# Side-chain swaps in a minibinder against a PIN domain nuclease

The target was a PIN domain nuclease from Bacteroidota: MTYLLDSNILIFWINKETVELSKEQQKILTYPSSQLYISNASLHEIAIKVRKGNNPFNIPYKDAIKELLKRVQVLPVKNEHINEILNVPKVFPKASSSKPHGDPFDLLIIAQSIYEDMPVLSTDAYFPFYPKLKVIN

The starting design was a 74-residue minibinder: MTPKERLAQLEREFDAAMEAGDLAALSRVFDELQALAREQRGTPDYNELSQAFIDLYEEAIRNGFAKAVGMPDQ

Co-folded model of the target and the binder:
Amino acid sequence: MTYLLDSNILIFWINKETVELSKEQQKILTYPSSQLYISNASLHEIAIKVRKGNNPFNIPYKDAIKELLKRVQVLPVKNEHINEILNVPKVFPKASSSKPHGDPFDLLIIAQSIYEDMPVLSTDAYFPFYPKLKVIN
Amino acid sequence: MTPKERLAQLEREFDAAMEAGDLAALSRVFDELQALAREQRGTPDYNELSQAFIDLYEEAIRNGFAKAVGMPDQ
């Protein structure tokens, strides 16, 4: 089975912070037949943090990417994924927010998951509210 | 009880549950160890507890107790 990892799941896994994952997420990442993907949008987001001096990995960025690519494939952002953003409905946090959930990186990951029909592993509290998004939380 | 003392207790419970083949006890050990590690975020004990979780998790799978961690029994 094929799965898309969001940025936080990837970071927890590389850092060996398995306790931060759900039981289902732990199973999927451990099961050898799982086909695991990350978006190059996630790599872009992390690279920006590293450039600012905030490496989220507990090892150097290049070593983290090397480890990642031993097990996980990269899902490139395609024009079809970008176009799919237009079909992603707005989701609002609870009554205290006038802004919809989903920064630009989240929207790309959501769009890729929907377009590719690839369940996404995530800890985001609002991903389950997107109608077409298959979330493993 | 300190986090290190609780870990030692959980490790003993793990060993006993493994010897008895007690899947429910194994599952409770993993639930409690996960909760303990999350309580210790930002402390030195967090890393030790997180590593212990991984070590016990992999040992359970190697010894045929995958169902205790939610994996199908095949």

The site centred on the target stretch from Lys16 to Tyr31. Target Val19 was surrounded by Gln34 and Ala37 from the binder's second helix and Tyr46 and Phe53 from its third. Two salt bridges joined binder Asp31 to target Lys23 and binder Arg41 to target Glu20, while binder Tyr57 and Met71 reached further along the stretch.

All structures and binding outcomes described here were computed, not measured. Each trial was built on and compared with the best design so far, called the reference, which was initially the starting design.

## Trial 1: R38Q

For the R38Q variant, binding was expected to be weaker than the reference's. Arg38, on the binder's second helix, had donated a hydrogen bond to the backbone of target Val19. Glutamine can also donate one, but it is shorter and uncharged and may not have reached. The variant could not be placed reliably on the target, so its contacts were unknown.

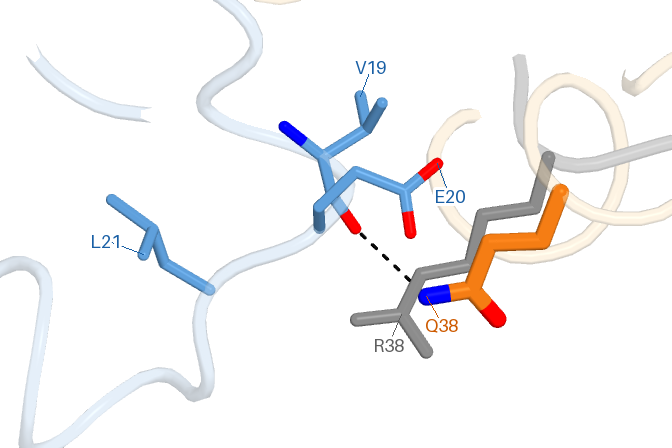
R38Q near target Val19, Glu20 and Leu21, with the old side chain in gray, the new one in orange and target residues in blue. The close-ups each come from a single predicted structure, whose polar contacts are dashed; only those that persist from model to model count as bonds in the text.

## Trial 2: F53M and Y57T

Together, F53M and Y57T were predicted to weaken binding. On the binder's third helix, Phe53 had rested against target Thr18, Val19 and Gln26, and Tyr57 against target Gln26 and Thr30. Removing two broad rings plausibly reduced that packing, but no dependable arrangement emerged, and neither swap could be blamed individually.

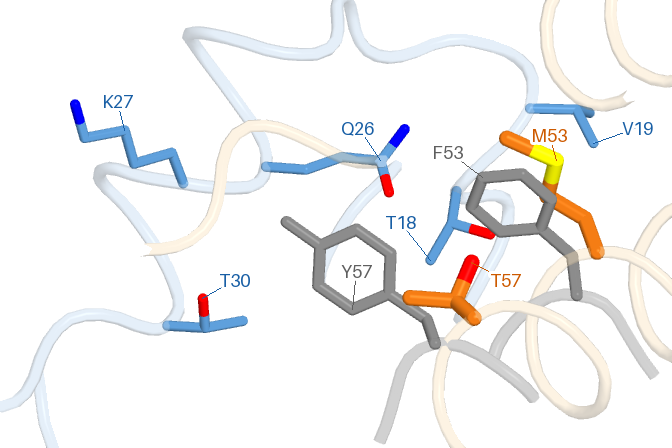
F53M and Y57T beside target Thr18, Val19, Gln26, Lys27 and Thr30.

## Trial 3: A37V

A37V yielded a much looser predicted binder. The methyl group of Ala37, on the binder's second helix, had sat against target Val19. Valine is more hydrophobic, but it also branches close to the backbone and is less comfortable in a helix. Crowding was a reasonable explanation, although the modelled complex was too uncertain to show it.

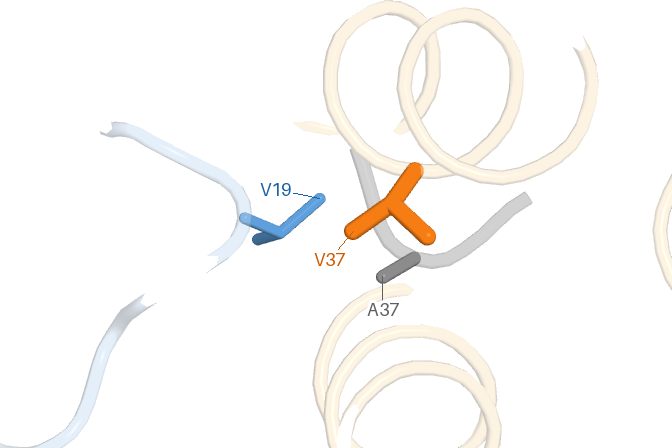
A37V next to target Val19.

## Trial 4: R41T and I54Y

With R41T and I54Y, the binder was expected to bind less tightly. Its loop residue Arg41 had paired with target Glu20, and its third-helix Ile54 had touched target Lys16 and Thr18. Threonine cannot form a salt bridge, and tyrosine needs more room than isoleucine. Either could have mattered, and the variant's position on the target remained unresolved.

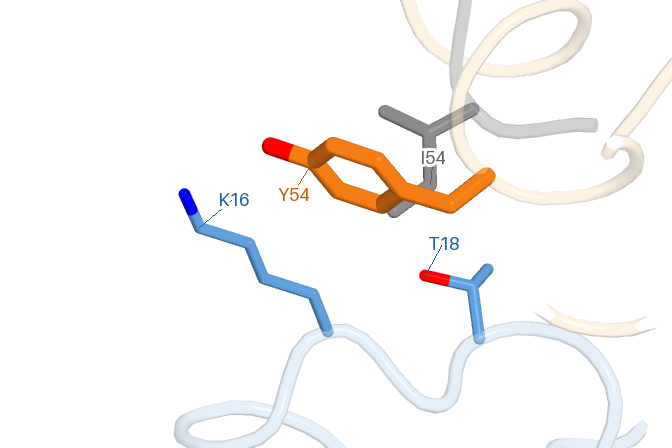
I54Y with target Lys16 and Thr18.

## Trial 5: M71Y

The M71Y variant was predicted to bind about as well as the reference. Met71, in a binder loop, had leaned on target Lys27 and Tyr31. Tyrosine kept those contacts and added hydrogen bonds to the target's Thr30 side chain and its backbone at Thr30 and Tyr31. Such bonds may only repay the cost of giving up bonds to water. The swap was not kept.

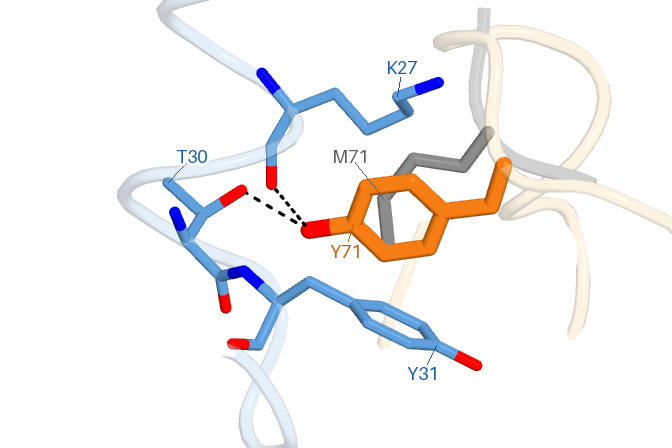
M71Y alongside target Lys27, Thr30 and Tyr31.

## Trial 6: R38A

For R38A, expected binding was far weaker than the reference's. Alanine's side chain cannot replace the hydrogen bond from binder Arg38 to the target Val19 backbone. No trustworthy structure emerged, but the steeper loss than with glutamine suggested that length and polarity were both useful here.

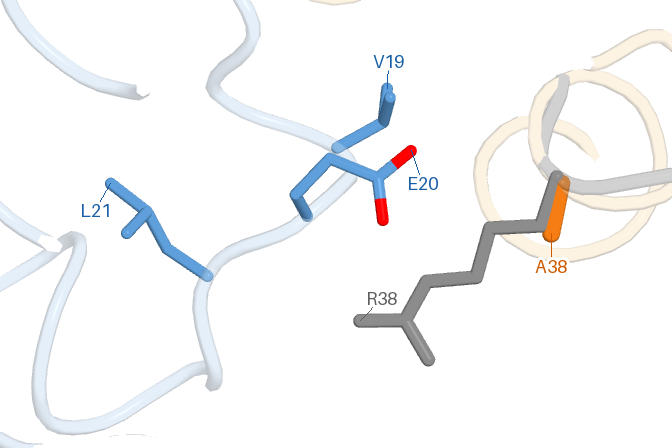
R38A laid onto the reference's pose, with target Val19, Glu20 and Leu21.

## Trial 7: Y46E

Y46E was predicted to weaken binding sharply. Tyr46, on the binder's third helix, had packed against target Glu17 and Val19 and hydrogen-bonded to target Glu20. The swap removed the ring and introduced a negative charge where two target glutamates had been neighbours. Lost packing and repulsion were both plausible, though the new contacts could not be established.

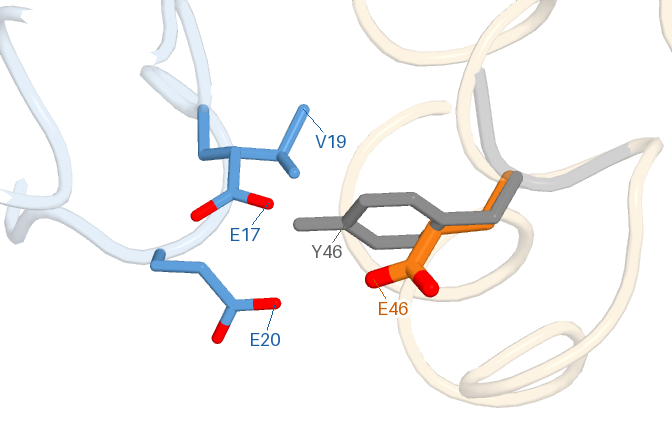
Y46E superimposed on the reference's pose, with target Glu17, Val19 and Glu20.

## Trial 8: D31F and F53L

Applying D31F and F53L gave a far looser binder in the prediction, with no reliable placement. Phenylalanine could not preserve the salt bridge from Asp31, on the binder's second helix, to target Lys23. Leucine offered less surface than binder Phe53 had presented to target Thr18, Val19 and Gln26. Their separate effects were unknown.

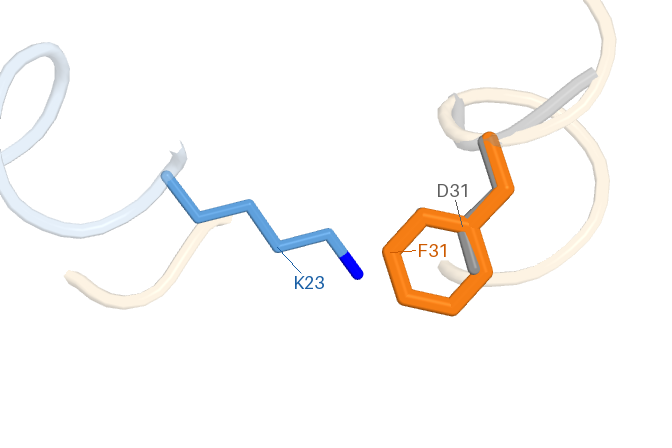
D31F laid onto the reference's pose, beside target Lys23.

## Trial 9: D31G

With D31G, the binder was expected to hold the target less tightly. This swap changed binder position 31 alone, removing the charge that had paired with target Lys23. The result suggested that the salt bridge mattered, but glycine also tends to destabilize helices, and the uncertain model could not distinguish these causes.

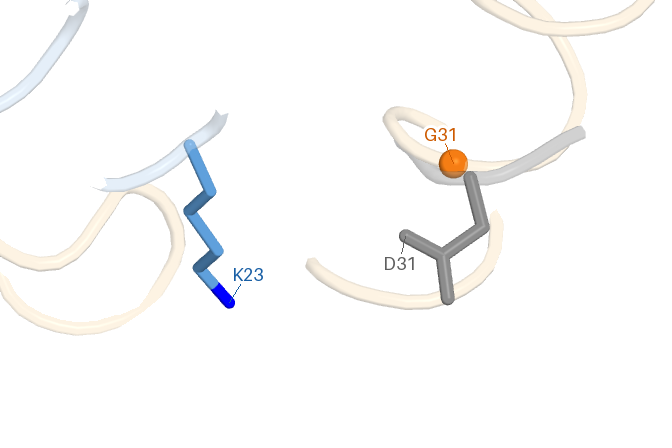
D31G near target Lys23.

## Trial 10: D31Q and Y46R

For the variant carrying D31Q and Y46R, predicted binding fell far below the reference's. Glutamine removed the negative charge facing target Lys23, and arginine replaced the ring that had met target Glu17, Val19 and Glu20. A positive charge might seem suited to those glutamates, but any benefit was evidently outweighed in this pair. No convincing bound arrangement was obtained.

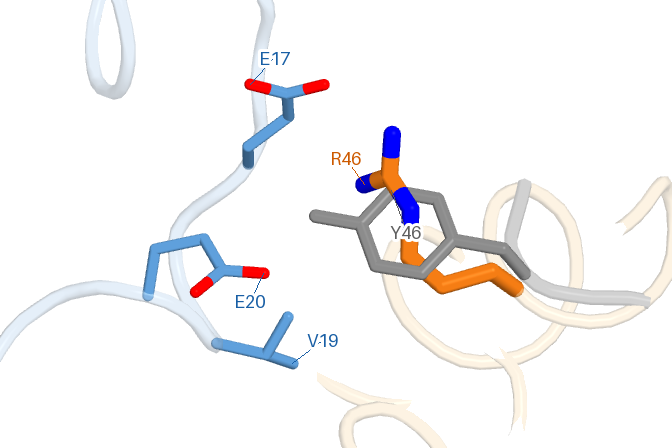
Y46R overlaid on the reference's pose, with target Glu17, Val19 and Glu20.

## Trial 11: F53W

F53W was computed to weaken binding. Tryptophan kept binder position 53 aromatic, but its double ring may have fitted poorly where phenylalanine had met target Thr18, Val19 and Gln26. Its own contacts were uncertain, so a mismatch in shape remained an inference.

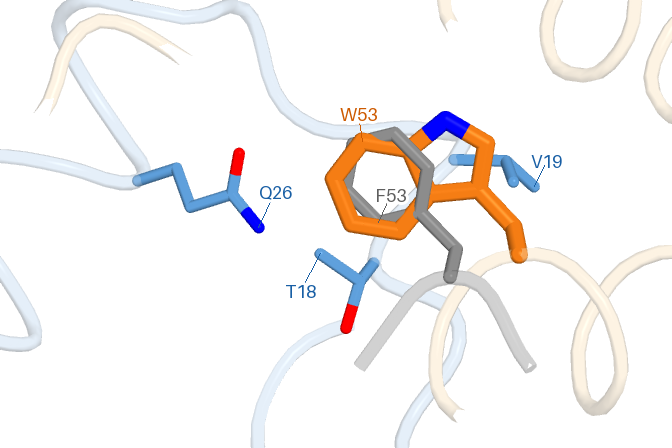
F53W among target Thr18, Val19 and Gln26.

## Trial 12: R38T

R38T produced a much looser predicted binder, again without a dependable structure. Threonine is polar, but probably too short to reach the target Val19 backbone as binder Arg38 had. All three replacements tried here lost ground, and the longest, glutamine, lost least, which pointed to a need for reach. The starting design remained the reference.

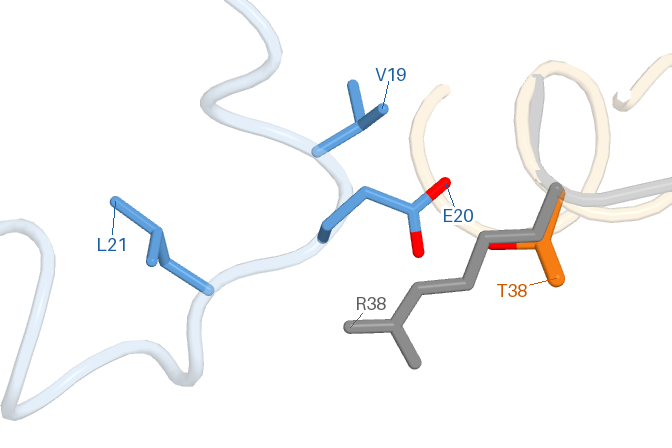
R38T laid onto the reference's pose, near target Val19, Glu20 and Leu21.

## Trial 13: S50N

The S50N variant was predicted to bind the target far better. Ser50, on the binder's third helix, had only grazed target Lys16 and Val19. Asparagine hydrogen-bonded to the backbone of target Lys16, Thr18 and Val19 and packed against target Glu17 and Val19. Its amide extends further than serine's hydroxyl and offers separate donor and acceptor groups, which probably suited this run of backbone.

Elsewhere, binder Pro72 gained contact with target Tyr31, and binder Ile54 lost contact with target Lys16. S50N was carried forward as the reference.

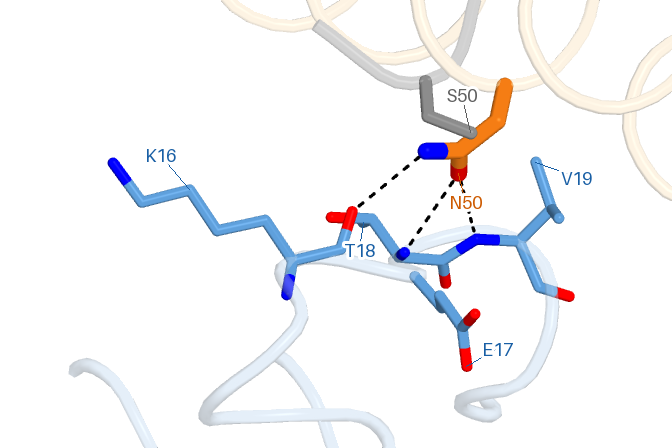
S50N with target Lys16, Glu17, Thr18 and Val19.

## Trial 14: M71F

With M71F, the binder was expected to bind about as tightly as the new reference. Phenylalanine kept methionine's contacts with target Lys27 and Tyr31 and added target Thr30, while binder Pro72 lost its packing against Tyr31. As with tyrosine earlier, extra contact from this loop position brought no clear benefit, and Met71 stayed.

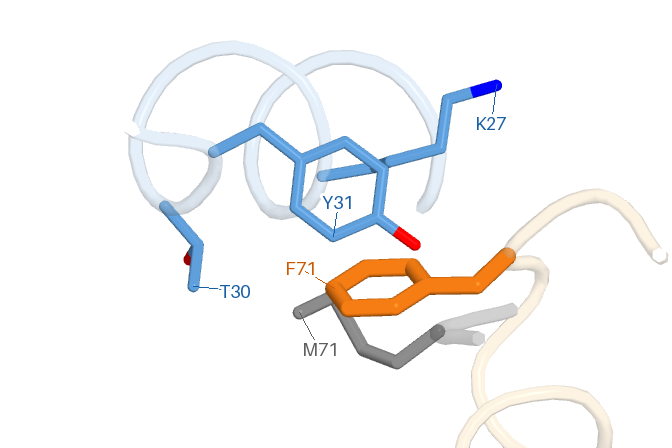
M71F beside target Lys27, Thr30 and Tyr31.

## Trial 15: Y57R

For the Y57R variant, binding was expected to be stronger than the reference's. In that reference, binder Tyr57 made only glancing contact with target Gln26. Arginine both lay against Gln26 and hydrogen-bonded to it, probably because a long, flexible donor could reach the amide more readily than a rigid ring. Y57R joined S50N in the reference.

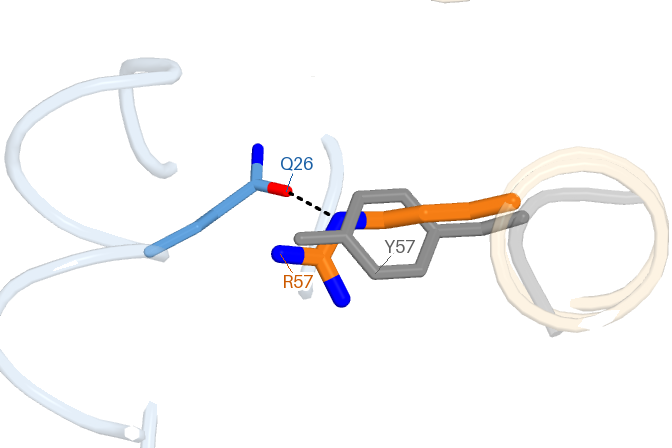
Y57R next to target Gln26.

## Trial 16: K4Q and F53Y

K4Q and F53Y together were predicted to strengthen binding. Position 4, on the binder's first helix, had no persistent target contact before or after. Binder Tyr53 preserved the ring's packing against target Thr18, Val19 and Gln26 and added a hydrogen bond to Gln26. The backbone of binder Ser27 also gained a hydrogen bond to target Lys23.

The added hydroxyl offered a plausible explanation, but neither swap was tried alone, so the gain belonged to the pair. Both were kept.

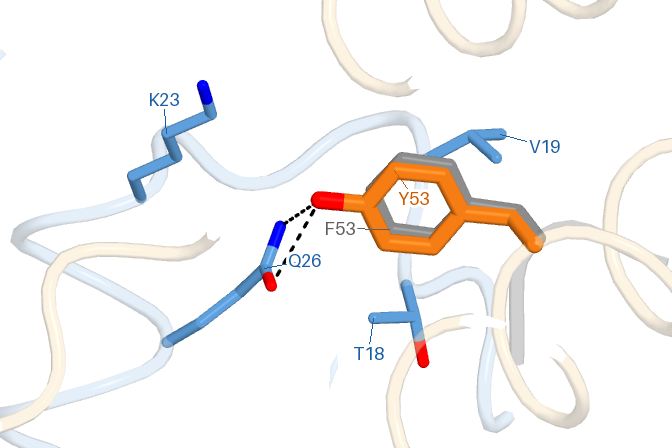
F53Y with target Thr18, Val19, Lys23 and Gln26.

## Trial 17: S27K and P72F

S27K and P72F, applied to this reference, yielded a far looser predicted binder. Ser27, on the binder's second helix, had hydrogen-bonded to target Lys23 through both backbone and side chain. The lysine replacing it made no lasting target contact, perhaps because the two positive charges repelled.

Binder Pro72, in a loop, had merely brushed target Lys27. Phe72 instead packed against target Ile59 and Pro60 and formed a backbone-to-backbone hydrogen bond with target Asn58. The binder had adopted a different pose, so these were not simply additions to the old interface. Neither swap was isolated, and both were dropped.

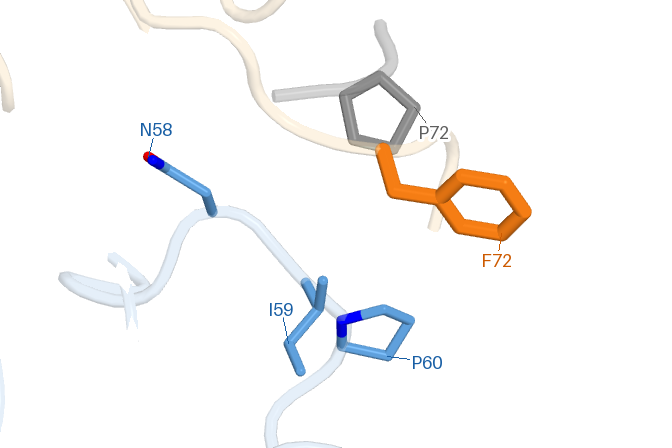
P72F near target Asn58, Ile59 and Pro60, with the old binder laid onto the new pose.

## The final design

The best design overall carried K4Q, S50N, F53Y and Y57R, and was predicted to bind far better than the start, with a confidently modelled interface.

Its sequence was: MTPQERLAQLEREFDAAMEAGDLAALSRVFDELQALAREQRGTPDYNELNQAYIDLREEAIRNGFAKAVGMPDQ

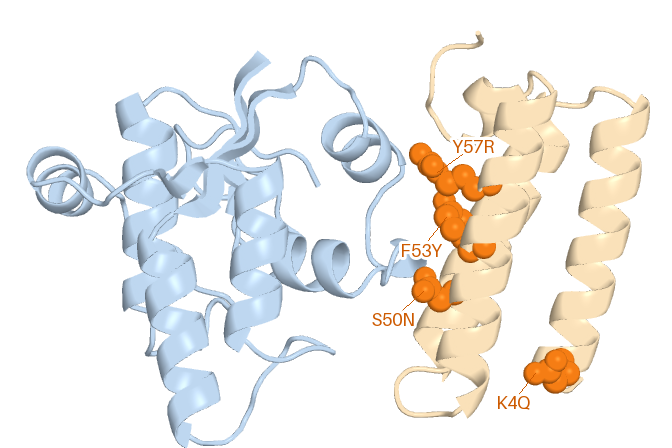
The whole final complex, with the target in pale blue, the binder in pale orange and side chains that differ from the start as orange spheres.

## What this target wants from a binder

The predictions favored close packing around target Val19, combined with hydrogen bonds to the nearby target backbone. On the binder, that meant a small alanine at 37, a long arginine at 38, a tyrosine at 46 and an asparagine at 50, the swap with the largest predicted gain. Binder Gln34 also bonded to this backbone but was never varied.

Around that centre, the favored designs matched target Lys23 with binder Asp31 and Ser27, and target Glu20 with binder Arg41. Target Gln26 was best served by hydrogen-bonding partners, binder Tyr53 and Arg57. The evidence for Ser27, Arg41 and Tyr53 came only from paired swaps. Binder position 71 accepted methionine, phenylalanine and tyrosine about equally.

The predictions argued against giving the binder valine at 37, a shorter side chain at 38, an acid at 46 or tryptophan at 53, and against removing its negative charge at 31. They favored keeping the snug fit and charge pairs while supplying polar side chains long enough to reach the target's backbone and its Gln26.